Side-chain swaps in a minibinder against archaeal ribosomal protein eL30

This site on eL30, a protein of the archaeal large ribosomal subunit, mixes charged and nonpolar side chains on its helices with a loop whose backbone lies exposed. A binder has to cover the nonpolar parts while compensating any polar groups it takes out of water. The binder here is a helical protein of 83 residues.

Target sequence: MNINKAIRVAIDTGKVYMGSEETLNALINRKIKLAIVADNCLADKKADLKKFANLNKIHIFEFKGTSMELGAICGRPHVVAMLGIVESGDSDIFELGRRKE

Starting binder sequence: DFAEEYERSLEVFLRVAKEASDEISEGFKRKAAEGFEEVLRKDPSAIEAARRMIERAKRSDSEMVRYFGRAMEEILRRLERER

Modelled complex:
């Protein structure tokens, strides 16, 4: 699975929240089905993500890269520390939610 | 310093765009333009860092990177006309 391409296709053809504030707000409101978090996400924000994802039984996928890299993959020339996936569109992005590791 | 961080963000973005050039969609291009404009509207202190990266991008050996250099330059010119 090409994770970077799956993210781009989900953004192009599905529905995705970009950014820590947007993702956390959507998670609290039970709008997302999968969370993606960059390796260097701030510890307090990552802790909030884990708390609410556990409460809502949402899988967190840890992206192997920085928020600068995640932002770039998403077509944003700035940092993006979190993504909240609502609809996969034509992507296979929800397969990340089936991985145990 | 935000300006220095943003310069690094643009550098990473252009590298990713170069590496993934055959996968770059029109949607990706539109999101990139929106993101670039959003940052400069919120923090004009990044303008000179963006200008430096635009000039580097326009001289790249990559057609995709040159495309983004010109696209970013057009956005910056538009923002400067509004101010």
């Amino acid at each position: 699975m090409n994770i970077n391409k799956a993210i781009r296709v989900a953004i192009d053809t599905g529905k995705v929240y970009m950014g820590s504030e947007e993702t956390l707000n959507a998670l609290i409101n039970r709008k997302i089905k999968l969370a993606i978090v960059a390796d260097n996400c701030l510890a307090d924000k990552k802790a909030d993500l884990k708390k609410f994802a556990n409460l809502n039984k949402i899988h967190i996928f840890e992206f192997k890269g920085t928020s600068m890299e995640l932002g770039a993959i998403c077509g944003r020339p700035h940092v993006v520390a979190m993504l909240g996936i609502v609809e996969s569109g034509d992507s296979d992005i929800f397969e990340l939610g089936r991985r145990k590791e | 310093d935000f300006a220095e961080e943003y310069e690094r963000s643009l550098e990473v973005f252009l590298r990713v765009a170069k590496e993934a050039s055959d996968e770059i969609s029109e949607g990706f291009k539109r999101k990139a333009a929106e993101g670039f404009e959003e940052v400069l509207r919120k923090d004009p202190s990044a303008i000179e860092a963006a200008r430096r990266m635009i000039e580097r991008a326009k001289r790249s050996d990559s057609e995709m990177v040159r495309y983004f250099g010109r696209a970013m330059e057009e956005i910056l010119r538009r923002l400067e006309r509004e101010r």

All structures and outcomes below are computed predictions about the interface, not measurements. Each mutant is made from the best design so far and compared with it, and its swaps are carried forward only where stated.

The first mutant swaps binder Ala32 to Leu in helix 2, where the alanine's backbone hydrogen-bonds to the backbone of target Gly75. The Leu32 variant is predicted to bind the target far worse. It has no reliable docked position, perhaps because a branched side chain fits poorly where the backbones come so close.

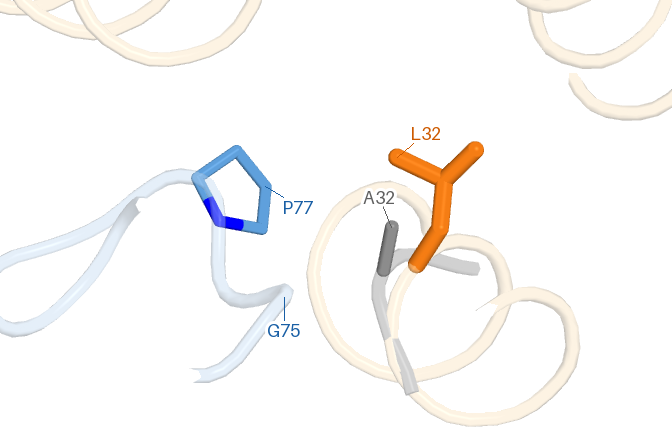
Binder Ala32 to Leu beside target Gly75 and Pro77, with the old side chain in gray, the new one in orange and target residues in blue. Each close-up shows one of several predicted models, with close polar atoms joined by dashes; the text follows the consensus of the predictions, so the two can differ.

Binder Phe28 to Ile replaces a helix 2 ring that rests against target Arg8, Cys74 and Gly75. Relative to the best design so far, the swap weakens the predicted association. The binder can no longer be placed with confidence, which suggests that a short, branched side chain cannot stand in for the flat ring.

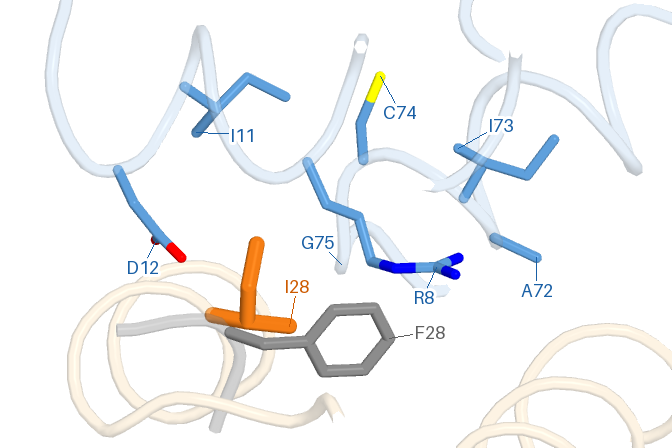
Binder Phe28 to Ile, with target residues including Arg8, Cys74 and Gly75.

Binder Glu23 to Asp shortens a helix 1 acid that lies against target Lys5 and forms a salt bridge with target Arg8. For this mutant, predicted binding is essentially unchanged. Aspartate keeps those contacts, so either acid seems to serve. Elsewhere, binder Lys31 gains a backbone hydrogen bond with target Arg76.

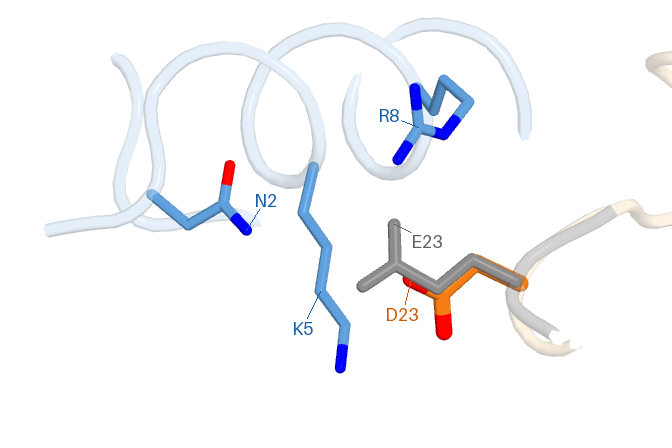
Binder Glu23 to Asp near target Asn2, Lys5 and Arg8.

The next mutant combines binder Gly35 to Ala in helix 2 with Glu74 to Arg in helix 4. The glycine only grazes target Arg76, Pro77 and His78, and the glutamate has no lasting target contact. This variant is predicted to bind better, and both swaps are carried forward. Ala35 sits against target Pro77 and binder Lys31 now meets target Arg76, while Arg74 makes no steady contact. The added methyl may fill a gap and steady the helix, but neither swap is tested alone.

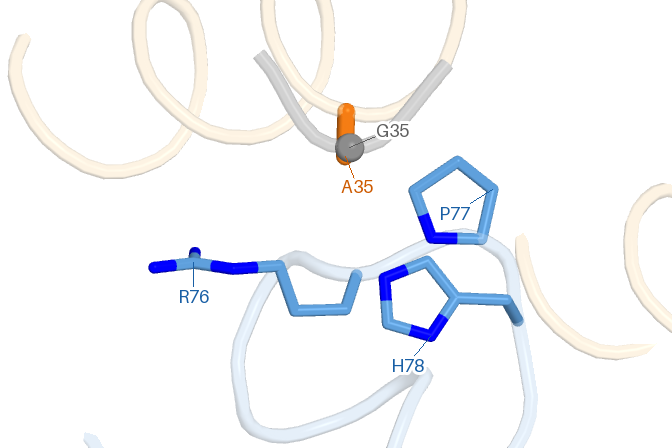
Binder Gly35 to Ala beside target Arg76, Pro77 and His78.

Binder Phe28 to Tyr and Lys31 to Tyr come together in helix 2. At this stage the phenylalanine touches target Arg8 and Gly75, and the lysine touches target Arg76. The pair greatly weakens the modelled association. Tyr28 keeps the ring's contacts and adds a hydrogen bond to the backbone of target Ala72, whereas Tyr31 only brushes target Gly75. Lost packing at position 31 is the likelier cause, though this mutant cannot separate the two.

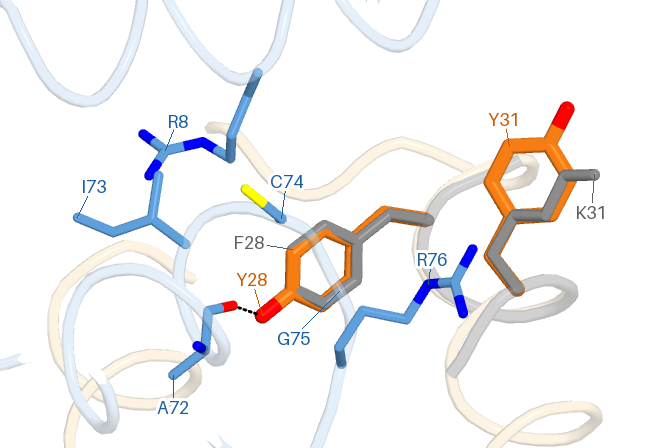
Binder Phe28 to Tyr and Lys31 to Tyr, with target residues including Arg8, Ala72, Gly75 and Arg76.

Binder Glu5 to Ile changes a helix 1 residue in glancing contact with target Met68 and Val79. For this mutant, binding is expected to stay about the same. Isoleucine only skims target Met68, probably too lightly to bury much nonpolar surface.

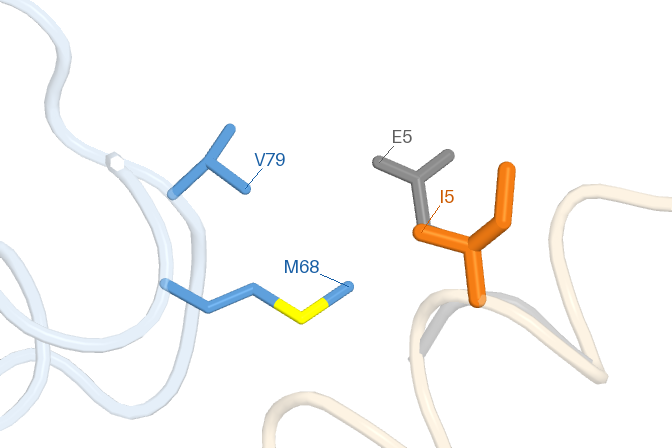
Binder Glu5 to Ile near target Met68 and Val79.

Binder Phe13 to Tyr is paired with Ala32 to Arg. The helix 1 phenylalanine covers target Ala72, Gly75 and Pro77, and the alanine makes the backbone hydrogen bond to target Gly75. The variant is predicted to bind far worse. No dependable bound arrangement emerges. Either the added hydroxyl or the long, charged arginine could disturb the close fit around the target loop.

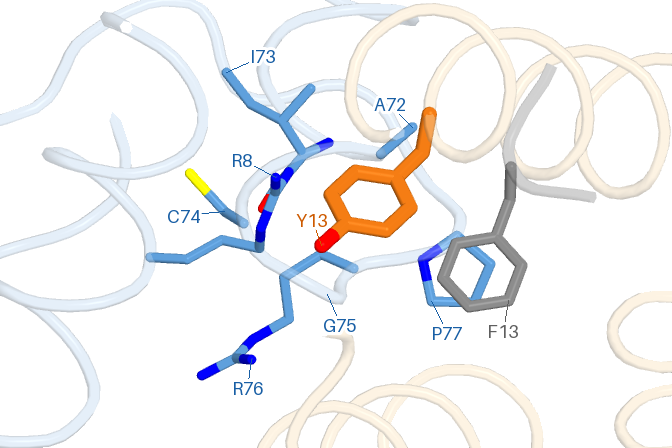
Binder Phe13 to Tyr, laid onto the earlier design's pose, with target residues including Ala72, Gly75 and Pro77.

Binder Lys31 to Arg exchanges the lysine lying against target Arg76 for another positive residue. Relative to the best design so far, the swap greatly strengthens the predicted association, and it is carried forward. Arg31 lies along target Ile11, forms a salt bridge with target Asp12 and hydrogen-bonds to the backbone of target Cys74. Its broad guanidinium group can probably serve the acid and the backbone at once, which is harder for lysine's single amine. Binder Ser9 also comes into contact with target Met68.

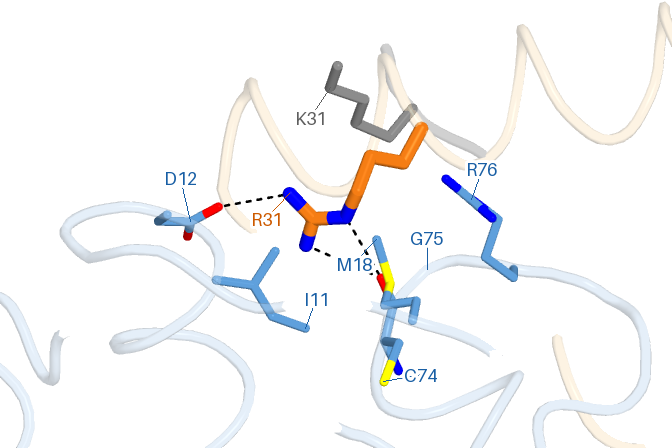
Binder Lys31 to Arg, with target residues including Ile11, Asp12, Cys74 and Arg76.

Binder Ser9 to Ala removes the hydroxyl from that helix 1 neighbor of target Met68. For this mutant, modelled binding holds roughly level. Alanine touches the same methionine, so the hydroxyl appears to add little.

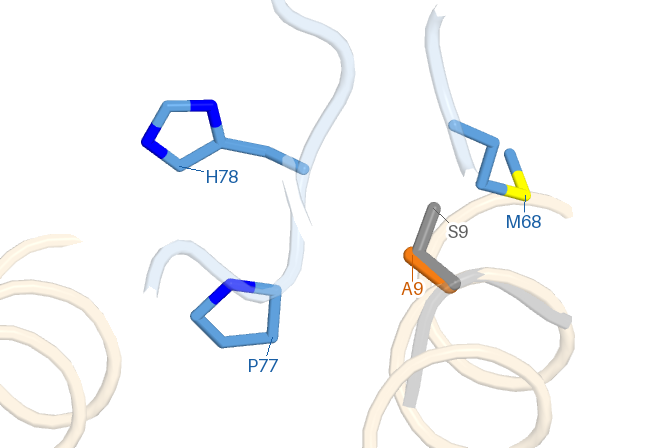
Binder Ser9 to Ala near target Met68, Pro77 and His78.

Binder Gly27 to Asn and Ala32 to Tyr both fall in helix 2, where the glycine grazes target Asp12 and the alanine bonds to the backbone of target Gly75. The variant is predicted to bind worse. Asn27 remains marginal, while Tyr32 keeps the backbone bond and presses on target Gly75 and Pro77. Binder Phe36 also meets that proline. The added contacts do not explain the loss, and either swap could be responsible.

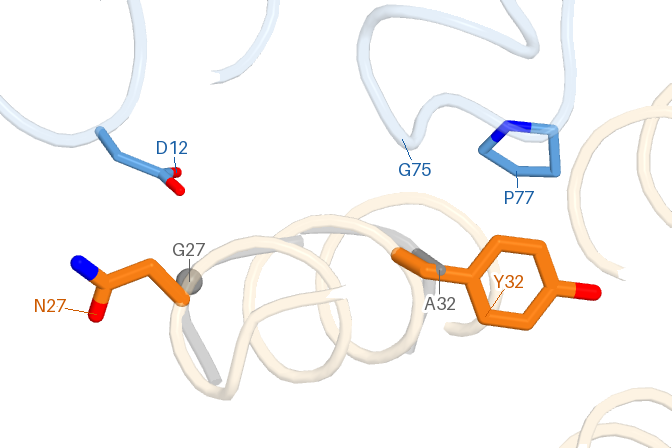
Binder Ala32 to Tyr and Gly27 to Asn, with target Asp12, Gly75 and Pro77.

Binder Glu5 to Ile comes up again, now alongside Arg31, with the glutamate still just reaching target Met68 and Val79. The swap does not appreciably alter the computed association. Isoleucine again makes only faint contact with target Met68, as suits a position on the rim.

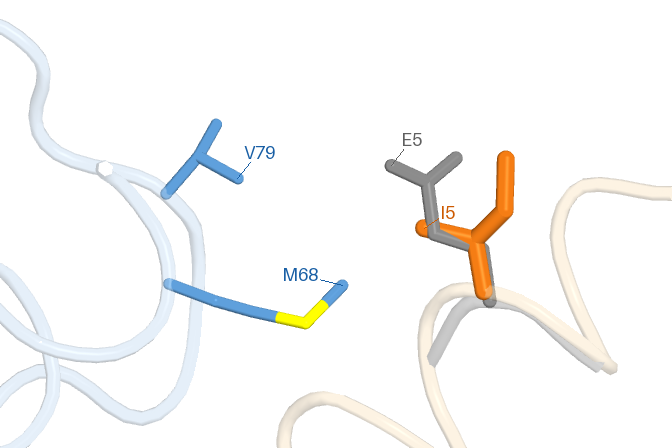
Binder Glu5 to Ile beside target Met68 and Val79.

Binder Met72 to Phe alters a helix 4 residue with no steady hold on the target. For this mutant, predicted binding improves, and the swap is carried forward. Phe72 only brushes target Pro77, but binder Tyr6 gains a hydrogen bond to that proline's backbone and binder Ala35 settles against target Arg76. Binder Ser9 loses its contact with target Met68. The benefit is probably indirect, with the ring adjusting how the binder's helices meet the loop.

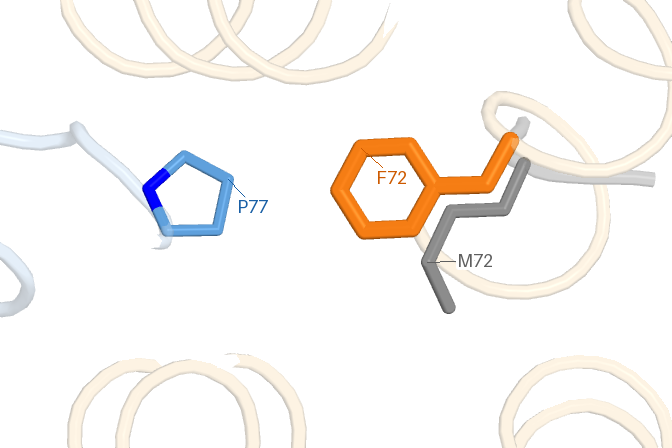
Binder Met72 to Phe near target Pro77.

Binder Ala32 to Ser adds a hydroxyl at the backbone contact with target Gly75. The Ser32 variant is predicted to bind about as well. It keeps the backbone bond and makes a further hydrogen bond to the same glycine's backbone. Serine seems small enough to fit, but its new bond may only repay the cost of shedding water.

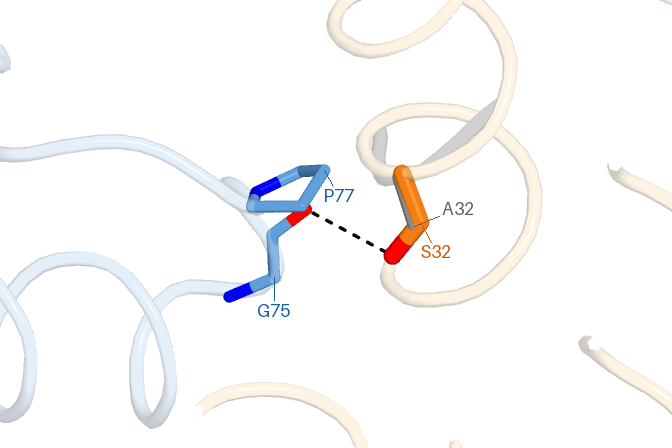
Binder Ala32 to Ser beside target Gly75 and Pro77.

Binder Glu23 to Trp replaces the acid that lies against target Lys5 and Arg8 and pairs with the arginine's charge. The swap weakens the predicted association. Tryptophan touches only the lysine. Since aspartate is tolerated here, the lost salt bridge is the likely reason.

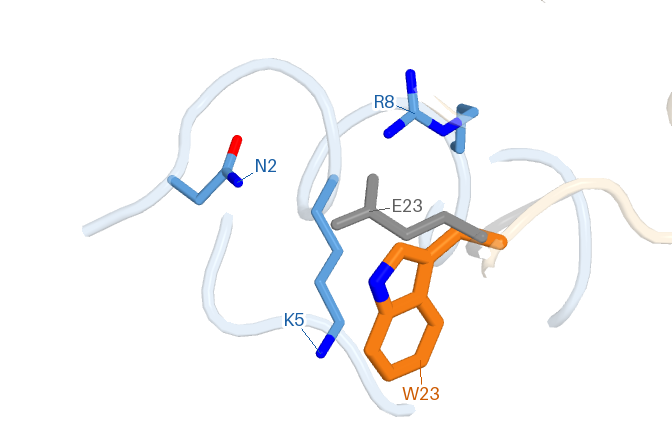
Binder Glu23 to Trp near target Asn2, Lys5 and Arg8.

Binder Phe28 to Tyr now appears alone, at a ring that contacts target Arg8, Cys74 and Gly75. For this mutant, binding is expected to remain much the same. Tyrosine keeps these contacts and hydrogen-bonds to the backbone of target Ala72, so the ring seems to matter more than the hydroxyl. This points to Tyr31 as the trouble in the earlier double tyrosine mutant, although the surrounding design has since changed.

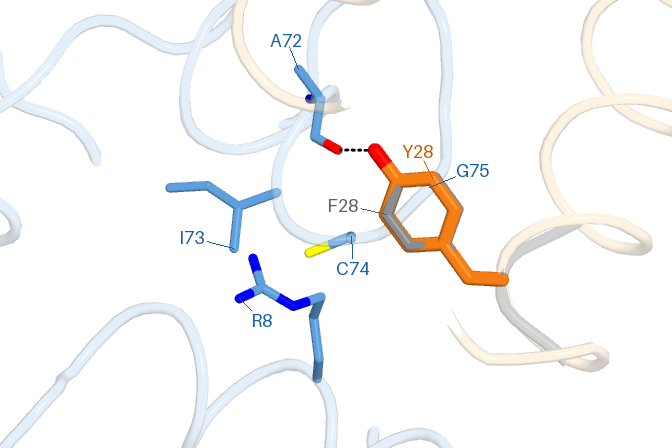
Binder Phe28 to Tyr, with target residues including Arg8, Ala72, Cys74 and Gly75.

Binder Arg15 to Val replaces a helix 1 residue that forms a salt bridge with target Glu69. The Val15 variant is predicted to bind about as well. Valine makes no lasting target contact, which suggests that the bridge is worth little, as is common for ion pairs exposed to water.

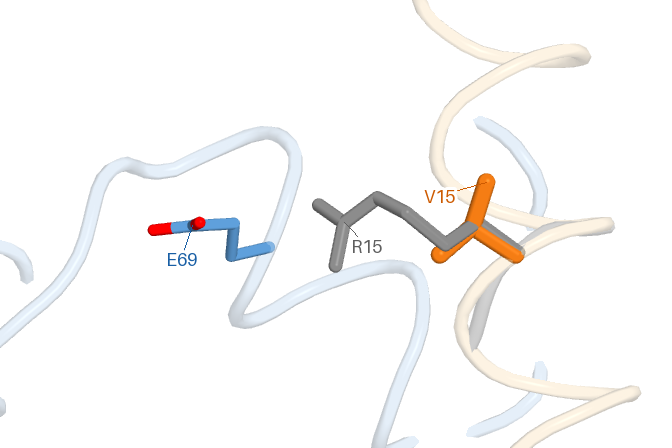
Binder Arg15 to Val near target Glu69.

Binder Ser25 to Asp falls in the loop between helices 1 and 2, where serine hydrogen-bonds to target Asp12. Relative to the best design so far, the swap weakens the modelled association. The new carboxylate sits close to the target's, so repulsion probably takes the place of the hydrogen bond.

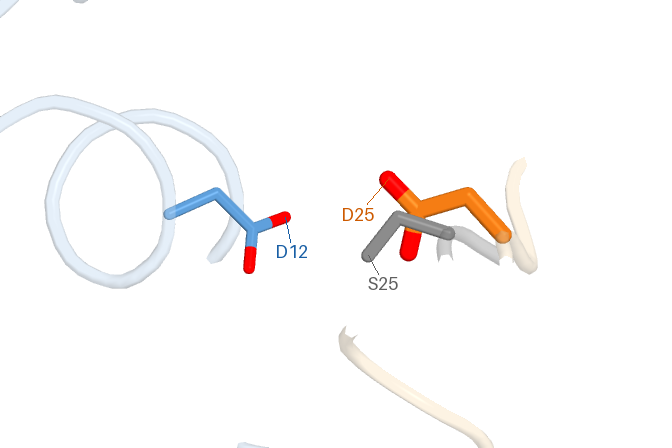
Binder Ser25 to Asp beside target Asp12.

Binder Val16 to Asn is combined with Arg31 to Tyr. The helix 1 valine rests on target Ala72 and Ile73, and the arginine engages target Ile11, Asp12 and Cys74. For this mutant, predicted binding deteriorates sharply. The complex is too uncertain for contacts to be read. Tyrosine cannot supply the salt bridge, and asparagine brings a polar amide to a nonpolar patch, so both may contribute.

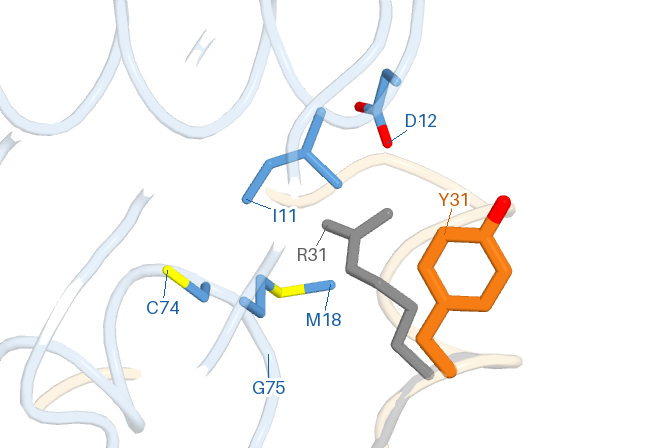
Binder Arg31 to Tyr, laid onto the earlier design's pose, with target residues including Ile11, Asp12 and Cys74.

Binder Tyr6 to Phe and Ala20 to Asn both lie in helix 1. The tyrosine hydrogen-bonds to the backbone of target Pro77, and the alanine grazes target Arg8. The variant is predicted to bind about as well. Phe6 loses the bond, and each new residue only skims the old one's partner. The bond appears dispensable, unless Asn20 offsets its loss.

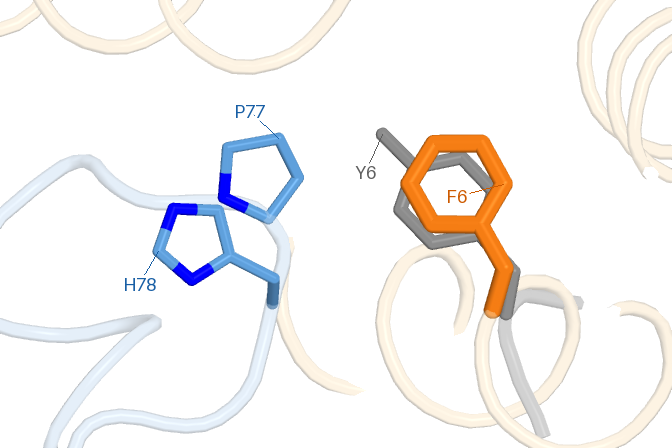
Binder Tyr6 to Phe near target Pro77 and His78.

The best design overall carries Lys31 to Arg, Gly35 to Ala, Met72 to Phe and Glu74 to Arg. It is predicted to bind far better than the start, and its interface is modelled with confidence.

Final binder sequence: DFAEEYERSLEVFLRVAKEASDEISEGFKRRAAEAFEEVLRKDPSAIEAARRMIERAKRSDSEMVRYFGRAFERILRRLERER

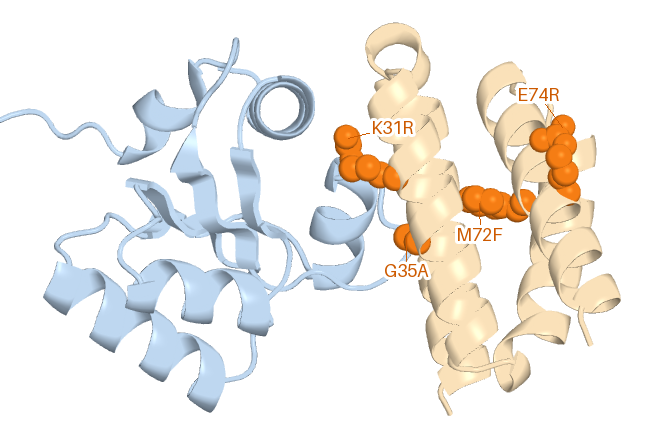
The whole final complex, with the target in pale blue, the binder in pale orange and the side chains that differ from the start as orange spheres.

The predictions favor a binder that fits closely around the target loop from Gly75 to Pro77 and complements the charges of target Arg8 and Asp12. The clearest preference is for arginine at binder position 31, reaching target Ile11, Asp12 and the Cys74 backbone. On the binder they also favor an aromatic ring at 28, an acid at 23, a neutral hydrogen-bonding serine at 25, and a small residue, alanine or serine, at 32. Phenylalanine at 72 seems to help from behind the interface, and alanine at 35 is favored in company with arginine at 74. Binder Phe13 and Val16 cover the nonpolar patch around target Ala72, though neither is varied alone.

The swaps tried at binder positions 5, 6, 9, 15 and 20 make little predicted difference, and an extra hydrogen bond is not by itself a gain. The predictions argue against leucine at 32, isoleucine at 28, tryptophan at 23 and an acid at 25 facing target Asp12. Other large residues at 32 and tyrosine at 31 also look best avoided, although that evidence comes only from paired swaps.